# A nanobody against Immunity protein 10

A helix-borne phenylalanine is the landmark of this site on Immunity protein 10 from Flavobacteriales, with a strand surface and a long loop nearby. Every structure and every effect on binding described here is computed, and none has been measured.

The target sequence: MDFIAKEISISDEGFGITISICQKEDKYNPNIDLSFEEIVNSMGKYILLQKTYAEDEFETDYYYFESHDKDNCGELDDYEIVLSHSEFIIKAPNFKYKIGIDSDSILFDELKQALQYFTKDKGKLIVL

The starting nanobody: EVQLVESGGGLVQAGGSLRLSCVASGITSPSLHMAWYRQPPGNERDWVATILALSITYADSVKGRFTVSRDNAKNTLYLQMNSLEPEDTATYYCWDGKYKIWGQGTLVTVSS

Structure prediction before any mutation:
Amino acid sequence: MDFIAKEISISDEGFGITISICQKEDKYNPNIDLSFEEIVNSMGKYILLQKTYAEDEFETDYYYFESHDKDNCGELDDYEIVLSHSEFIIKAPNFKYKIGIDSDSILFDELKQALQYFTKDKGKLIVL
Amino acid sequence: EVQLVESGGGLVQAGGSLRLSCVASGITSPSLHMAWYRQPPGNERDWVATILALSITYADSVKGRFTVSRDNAKNTLYLQMNSLEPEDTATYYCWDGKYKIWGQGTLVTVSS
């Protein structure tokens, strides 16, 4: 278990869809001079998934991953997600995160739908 | 060299909406610390909103009307401005806290 999520957010941004899973709720006041490491240390562990829609027929959708591990960010290409009411697991060739979640049926359905959409044309979703 | 370029400014009537963009180029990793500022004509630059990783905070004067979002595929920070008022007239600047740089700004004029 890499961490236990306290907050899960699903946003439709118009240009794409964003899913965030994080250890801590947002408690920040703005501080202009924080380094990347200082920001991550104070907010805790997290992952972010973002699918950006293709703007025309000559593009493809872009699948973005980011985490508190700065080396584990960028475009997703080959990945698998396993979802249950108590766990979220993402596997890629160079990283794996196993995250405890506590989802009620409404949040679970919303997360499941967002992940189905995120994995429709790339990656794989396994729902337990 | 990292550069920020704002766009999307223009003339809009009160009550209208605009979306500003700030495109970052020359970066090697995402900047988690970015902000929007604005400078009304003849005045000092005022803070508008800050994004710190997943956390977004707003100045009281824009809360509920302005929304920040980030498209990581395009390294673009957005400012969606709704219910614009003449007092929102300013040059809007994007700021990057990792590289400590400013964009050149985009002018927003809100007419009554």
């Amino acid at each position: 278990m890499d961490f236990i999520a306290k907050e899960i957010s699903i946003s439709d941004e118009g240009f794409g869809i964003t899913i965030s899973i994080c250890q801590k709720e947002d408690k920040y006041n703005p501080n202009i001079d924080l380094s990347f490491e200082e920001i991550v240390n104070s907010m805790g562990k997290y992952i972010l998934l973002q699918k950006t829609y293709a703007e025309d027929e000559f593009e493809t959708d872009y699948y973005y991953f980011e985490s508190h591990d700065k080396d584990n960010c960028g475009e997703l290409d080959d990945y698998e997600i396993v979802l249950s009411h108590s766990e979220f697991i993402i596997k890629a060739p160079n990283f794996k995160y196993k995250i405890g979640i506590d989802s009620d049926s409404i949040l679970f359905d919303e997360l499941k739908q967002a992940l189905q959409y995120f994995t429709k044309d790339k990656g794989k979703l396994i729902v337990l | 060299e990292v550069q920020l370029v704002e766009s999307g400014g223009g003339l809009v009537q009160a009550g209208g909406s605009l979306r500003l963009s700030c495109v970052a180029s020359g970066i090697t990793s995402p900047s988690l610390h970015m902000a929007w500022y604005r400078q009304p004509p003849g005045n000092e630059r005022d803070w508008v909103a800050t994004i710190l990783a997943l956390s977004i905070t707003y100045a009281d004067s824009v809360k509920g009307r302005f929304t920040v979002s980030r498209d990581n595929a395009k390294n673009t920070l957005y400012l969606q401005m709704n219910s614009l008022e003449p007092e929102d007239t300013a040059t809007y600047y994007c700021w990057d806290g990792k590289y400590k740089i400013w964009g050149q700004g985009t002018l927003v004029t809100v007419s009554s």

Numbering runs sequentially along each chain rather than by an antibody scheme. Substitutions are always in the nanobody, and the partners named for them belong to the target. Initially, CDR1 meets the target's Phe36 and Ile32, CDR2 lies against helix and strand residues, and framework residues 70 to 74 run alongside the target's Gln50 and Thr52. Each design is built on, and compared with, the best design so far.

## CDR2 and its CDR1 neighbors

The first design changes threonine 50 to serine and leucine 54 to arginine. Thr50 rests on the target's Pro30, and Leu54 lies among Ser20, Cys22, Met43, Tyr46 and Leu48. The pair is predicted to be neutral and is not kept. Ser50 only grazes the proline, while Arg54 retains some packing, forms a salt bridge with Glu7 and hydrogen-bonds to the Lys24 backbone. Polar gains may offset nonpolar losses.

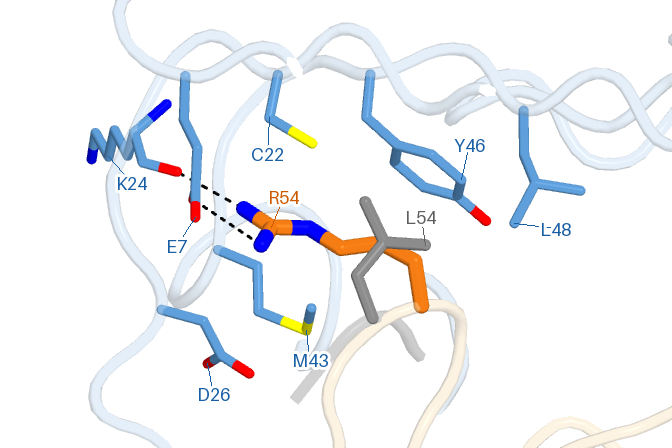
Leucine 54 to arginine near Glu7, Lys24 and Tyr46, with the old side chain gray, the new one orange and target residues blue. Here and below, any dashes link polar atoms that lie close in one sampled model; some don't hold up in repeat predictions, and the text doesn't count them.

Next come leucine 32 to phenylalanine, serine 55 to glycine and threonine 57 to tyrosine. The old residues touch Phe36, Asp26 and Tyr28, and the target's Pro30, respectively. The calculation disfavors the set. Phe32 meets Glu66 instead, Gly55 has no lasting partner, and Tyr57 covers Tyr28 and Pro30. The whole nanobody shifts, so the cause is hard to localize.

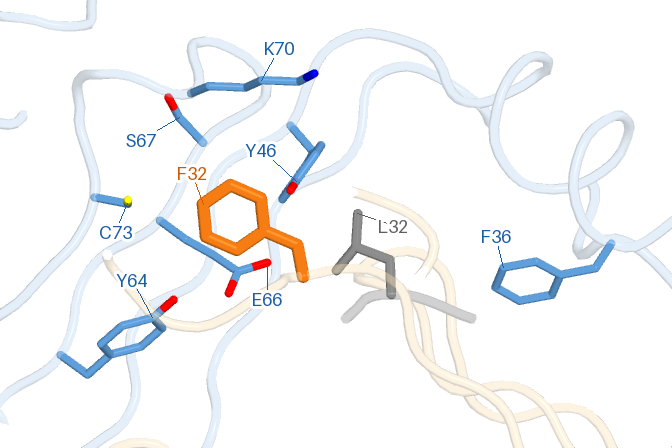
Leucine 32 to phenylalanine, with the target's Phe36 and Glu66.

The nanobody's Pro30 brushes Tyr64 and Cys73, and Ser55 hydrogen-bonds to Asp26. Changing proline 30 to alanine and serine 55 to asparagine is predicted to make no real difference. Ala30 remains peripheral, and Asn55 touches Asp26 without the hydrogen bond, suggesting that bond is dispensable.

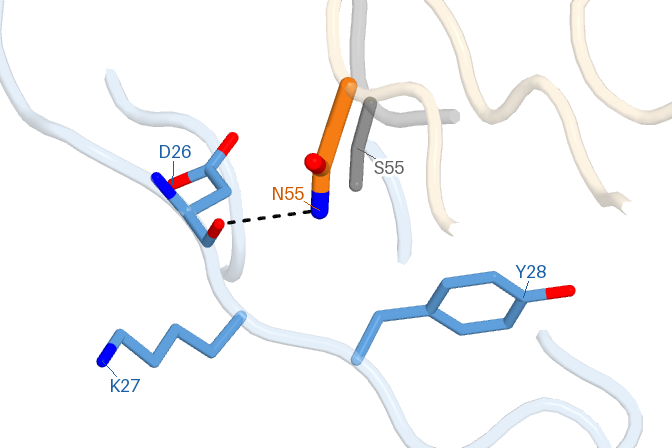
Serine 55 to asparagine beside the target's Asp26 and Tyr28.

Alanine 53 to phenylalanine and leucine 54 to isoleucine alter a residue against Met43 and its neighbor in the Cys22 and Tyr46 patch. The calculation is indifferent. Phe53 spreads over Phe36, Val40 and Met43, but Ile54 keeps only Tyr46 and Leu48, and the nanobody moves, taking Leu32 off Phe36. Contact seems merely redistributed.

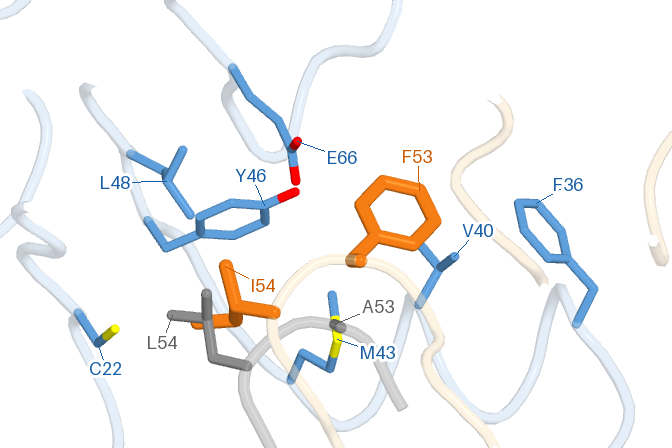
Leucine 54 to isoleucine and alanine 53 to phenylalanine, near Phe36, Met43 and Tyr46.

## CDR1, Glu66 and the Ile32 loop

Proline 30 to arginine is paired with histidine 33 to tyrosine. The proline makes only glancing contacts, and the histidine hydrogen-bonds to the Ile32 backbone. This is predicted to be beneficial and becomes the best design so far. Arg30 lies against Phe36 and Cys73, forms a salt bridge with Glu66 and bonds to the Ser67 backbone. Tyr33 keeps the Ile32 bond and adds packing with Ile32 and Ile39. Both plausibly help by combining nonpolar surface with a polar tip.

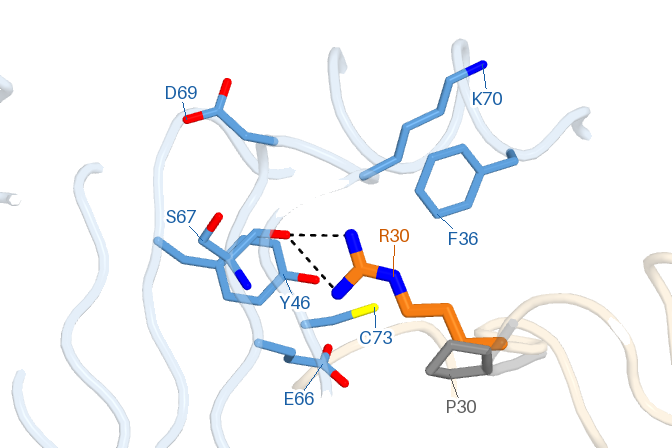
Proline 30 to arginine among the target's Phe36, Glu66, Ser67 and Cys73.

Arginine 30 to glycine and leucine 54 to glycine remove the side chains facing Glu66 and the Cys22 patch. The predicted effect is deleterious. Gly30 just skims Tyr64, and Gly54 hardly reaches the strands. Lost contact is the likely cause, perhaps with added loop flexibility.

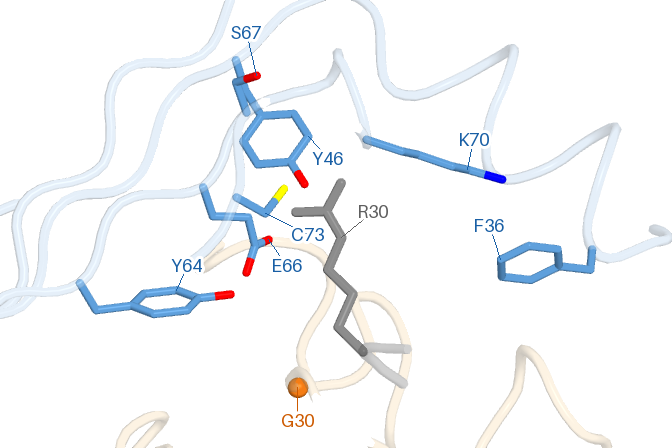
Arginine 30 to glycine, with the target's Phe36, Tyr64 and Glu66.

## CDR2 between Tyr28 and the strands

Another design combines leucine 52 to methionine, leucine 54 to glutamate and isoleucine 56 to leucine. Leu52 sits against Tyr28 and Ile39, Leu54 occupies its patch, and Ile56 grazes Asp26. It is disfavored by the calculation. Met52 adds Met43, Leu56 has no stable contact, and Glu54 loses Tyr46. A carboxylate beside Cys22 and Leu48 probably sheds water without compensation.

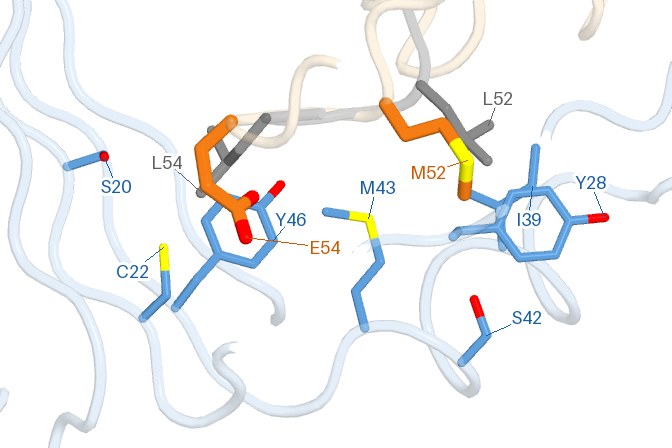
Leucine 54 to glutamate and leucine 52 to methionine, near Cys22, Ile39 and Met43.

Serine 55 to histidine, threonine 57 to isoleucine and lysine 100 to tyrosine replace a hydrogen-bond partner of Asp26, a light contact with the Tyr28 loop and a salt-bridge partner of Asp33. The prediction is essentially unchanged, and they are left behind. His55 keeps the bond, and it and Ile57 both meet Tyr28, but Tyr100 finds no regular partner. Gains and losses may cancel.

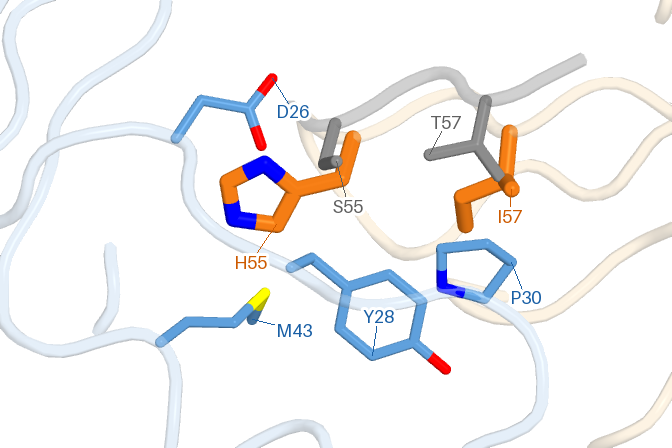
Serine 55 to histidine and threonine 57 to isoleucine, beside the target's Asp26, Tyr28 and Pro30.

## Around Ile32 and Ile39

Tyr33 and Leu52 both lean on Ile39. With tyrosine 33 to histidine and leucine 52 to phenylalanine, the predicted result is deleterious. His33 abandons Ile32 and Ile39 for hydrogen bonds to Tyr28 and the target's Pro30 backbone, while Phe52 adds Leu34. The new bonds may not repay the lost packing, or the phenylalanine may be too bulky.

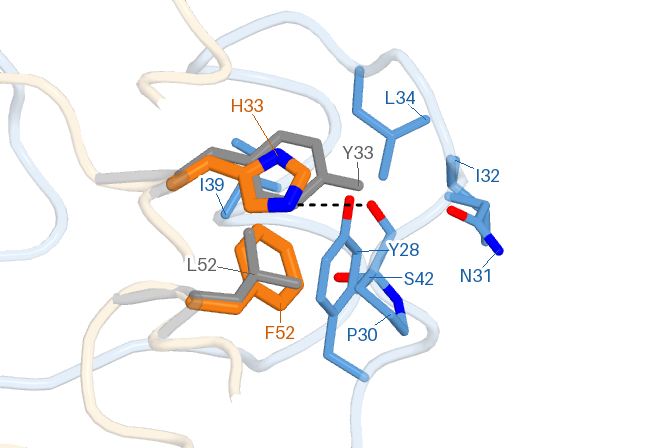
Tyrosine 33 to histidine and leucine 52 to phenylalanine, with Tyr28, Ile32 and Ile39.

Arginine 30 to proline and tyrosine 33 to histidine restore the original CDR1, alongside serine 55 to glycine. These positions engage Glu66, Ile32 and Asp26, respectively. The calculation disfavors this design. The proline meets only Tyr64, His33 keeps its backbone bond but loses packing on Ile32, and Gly55 bonds through its backbone to Tyr28. The reduced CDR1 contact likely accounts for much of it.

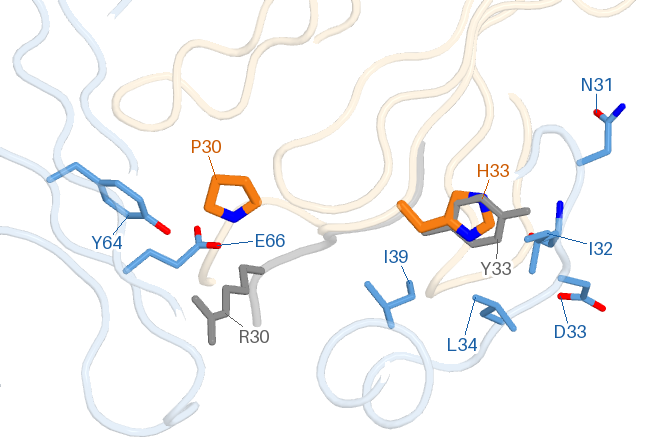
Tyrosine 33 to histidine and arginine 30 to proline, near Ile32, Tyr64 and Glu66.

Tyrosine 33 to lysine replaces the ring against Ile32 and Ile39, and isoleucine 56 to threonine alters a marginal Asp26 contact. Together they are predicted to be deleterious. Lys33 bonds to the backbone of the target's Pro30 and Ile32 but loses the packing, and Thr56 makes no consistent contact. Hydrogen bonds alone seem a poor replacement for the ring.

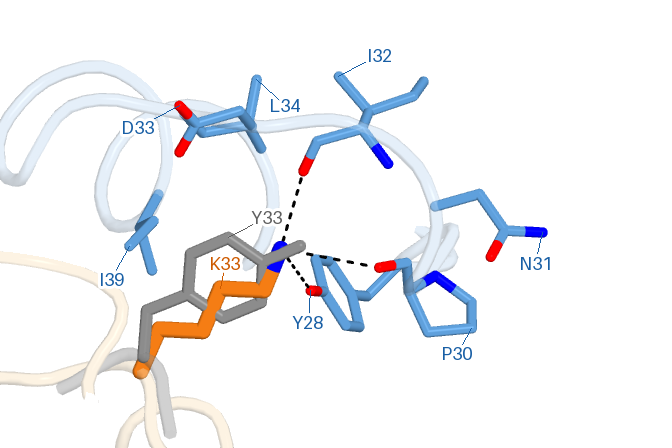
Tyrosine 33 to lysine beside the target's Pro30, Ile32 and Ile39.

## The CDR2 tip at Met43 and Tyr46

Ala53 touches Met43, and Leu54 contacts Ser20, Cys22, Tyr46 and Leu48. Alanine 53 to glycine with leucine 54 to proline is favored by the calculation, and both are carried forward. Gly53 touches the target only lightly, and Pro54 keeps Cys22 and Tyr46. The contacts do not explain the gain; a glycine-proline pair may suit the turn's shape.

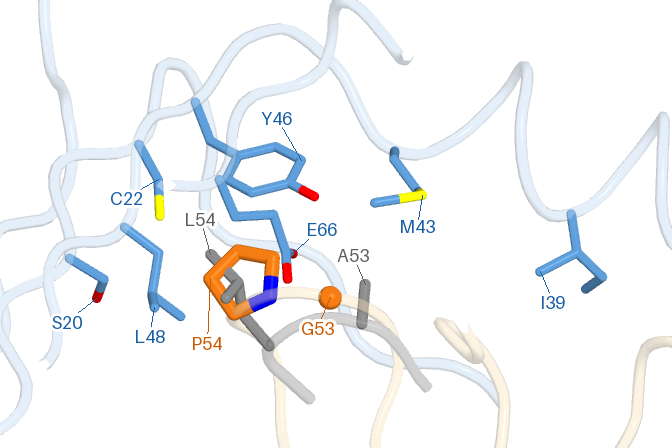
Leucine 54 to proline and alanine 53 to glycine, near Cys22, Met43 and Tyr46.

Leucine 52 to methionine now accompanies proline 54 to glutamate. Leu52 spans Tyr28, Ile39 and Met43, while Pro54 rests on Cys22 and Tyr46. The predicted effect is strongly deleterious. Met52 loses Tyr28, and Glu54 moves toward Ser20 and Leu48. Poorly solvated charge and loss of the proline's constraint are plausible causes, though methionine accompanies glutamate both times and may share responsibility.

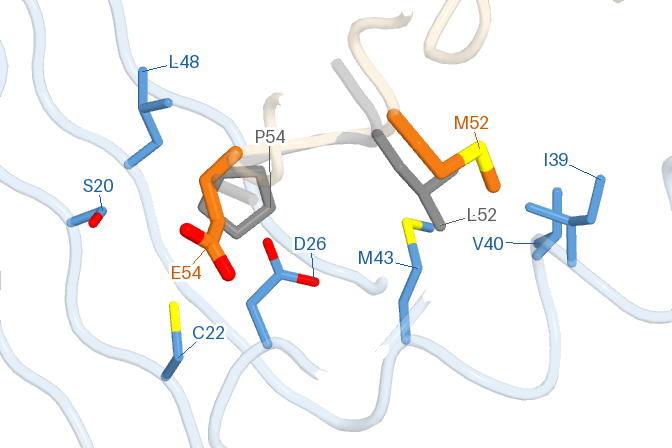
Proline 54 to glutamate and leucine 52 to methionine, with Ser20, Met43 and Leu48.

## The helix face from Phe36 to Met43

The following design carries arginine 30 to lysine, leucine 52 to threonine and lysine 98 to isoleucine. Arg30 here touches Glu66, Cys73 and the Ser67 backbone, Leu52 reaches from Tyr28 to Met43, and Lys98 lies on Phe36. It comes out neutral in the calculation and is not adopted. Lys30 keeps Glu66 and Cys73, Thr52 keeps Met43, and Ile98 keeps Phe36. Apparently another long cation can serve at 30, and a smaller residue at 52.

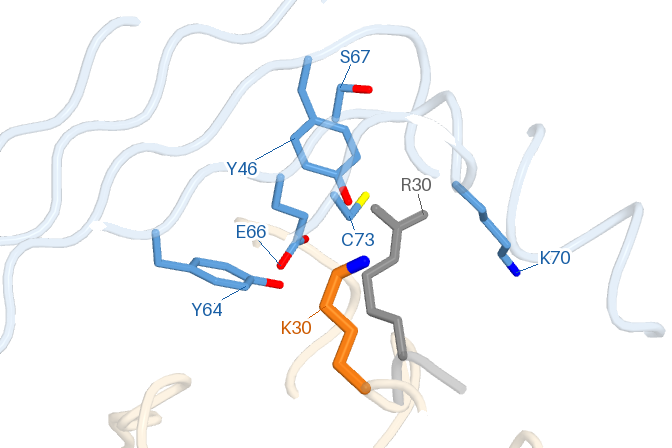
Arginine 30 to lysine near the target's Glu66, Ser67 and Cys73.

By now Leu32 only brushes the helix, Tyr46 and Glu66, and Tyr33 lies on Phe36 and Ile39. Leucine 32 to valine with tyrosine 33 to histidine leaves the prediction about level, and neither is retained. Val32 meets Glu66, while His33 just reaches Ile39. The tyrosine may matter less here, where it is not engaging Ile32, or valine may compensate.

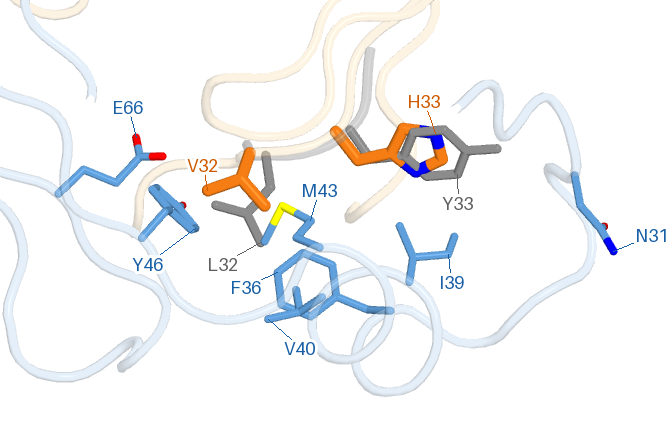
Leucine 32 to valine and tyrosine 33 to histidine, with Phe36, Ile39 and Glu66.

Glycine 53 to alanine and glycine 97 to threonine add side chains where the nanobody skims Met43 and Tyr46, and Phe36, respectively. The calculation disfavors them. Ala53 gains no firm contact, though Thr97 settles against Phe36. The contacts offer no clear reason; either glycine may allow a useful backbone conformation.

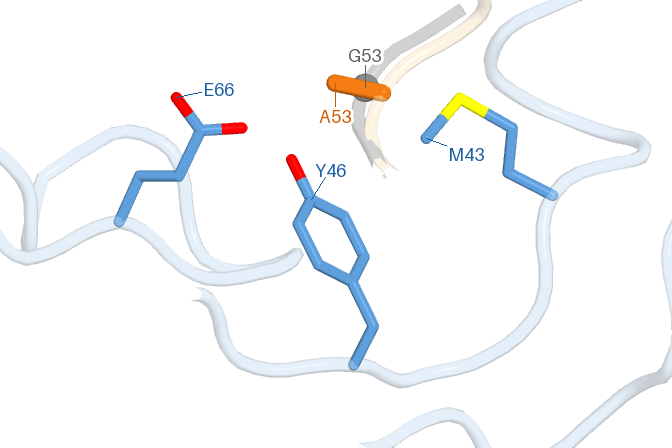
Glycine 53 to alanine beside the target's Met43, Tyr46 and Glu66.

Next are leucine 52 to valine, serine 55 to alanine and lysine 98 to aspartate. Leu52 contacts Tyr28, Ile39 and Met43, Ser55 grazes Asp26, and Lys98 touches Phe36. The combination is predicted to be beneficial and becomes the best design so far. Val52 holds Ile39 and Met43, Ala55 takes over Tyr28, and Asp98 largely leaves Phe36. Tyr33 regains Ile32 and Pro54 reaches Met43, although Arg30 lies less closely against Glu66. Smaller side chains may let the loops seat better.

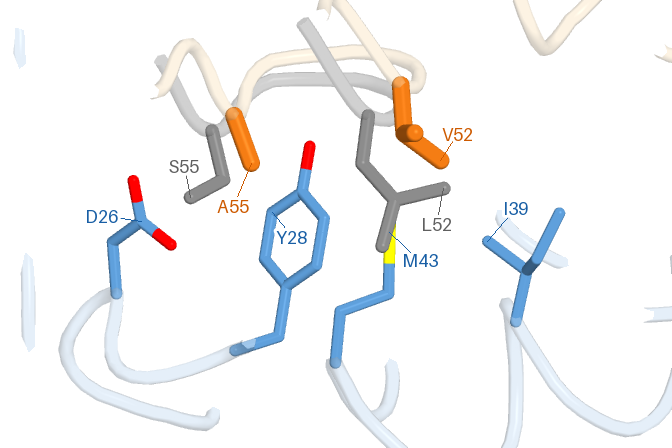
Leucine 52 to valine and serine 55 to alanine, near Tyr28, Ile39 and Met43.

Valine 52 to tryptophan and glycine 53 to lysine enlarge a residue against Ile39 and Met43 and one lightly touching Tyr46, Leu48 and Glu66. This is strongly disfavored by the calculation. Trp52 reaches the target's Pro30, Leu34 and Ser42, and Lys53 forms a salt bridge with Glu66, but Trp52 and Pro54 both lack contact with Met43. Bulk probably unseats the turn, and the lysine may compete with Arg30.

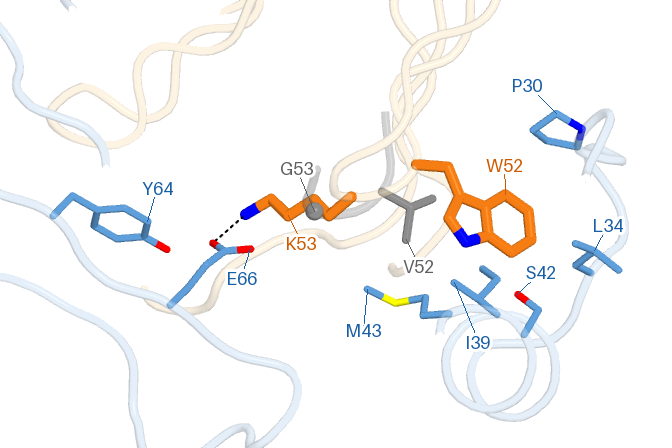
Valine 52 to tryptophan and glycine 53 to lysine, with Ile39, Met43 and Glu66.

## The assembled interface

The best design overall carries Arg30, Tyr33, Val52, Gly53, Pro54, Ala55 and Asp98. The calculation favors it greatly over the start and models its interface with confidence.

Its sequence: EVQLVESGGGLVQAGGSLRLSCVASGITSRSLYMAWYRQPPGNERDWVATIVGPAITYADSVKGRFTVSRDNAKNTLYLQMNSLEPEDTATYYCWDGDYKIWGQGTLVTVSS

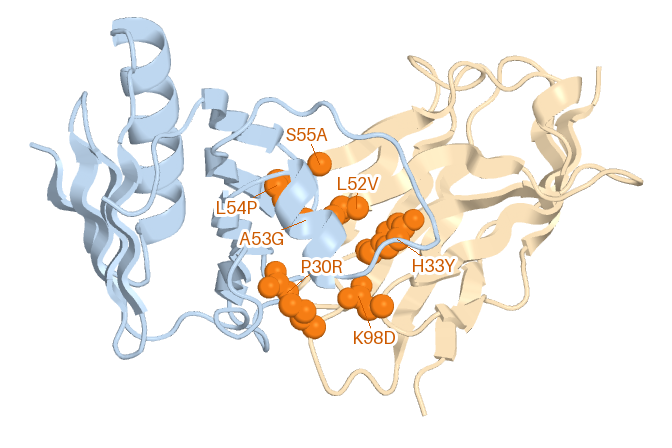
The final complex, with the target pale blue, the nanobody pale orange and side chains differing from the start as orange spheres.

## What this target wants

Substitutions always came in groups, so individual preferences are inferences. In CDR1, the predictions favor a long cation at 30, reaching past the target's Phe36 to Glu66 and the backbone beyond. They favor tyrosine at 33 when it can both cover and hydrogen-bond to Ile32.

In CDR2, they favor compact residues: valine at 52 against Ile39 and Met43, a glycine-proline turn at 53 and 54 over Cys22 and Tyr46, and alanine at 55 against Tyr28. Framework contacts with the target's Phe15, Gln50, Thr52 and Glu55 appear in both the starting and final models, although those positions were never varied.

The predictions argue against designs with methionine or an aromatic at 52, lysine at 33 or 53, glutamate at 54, or glycine at 30, 54 or 55. Added bulk and salt bridges do not reliably improve predicted binding here, whereas a close fit of the loops appears to.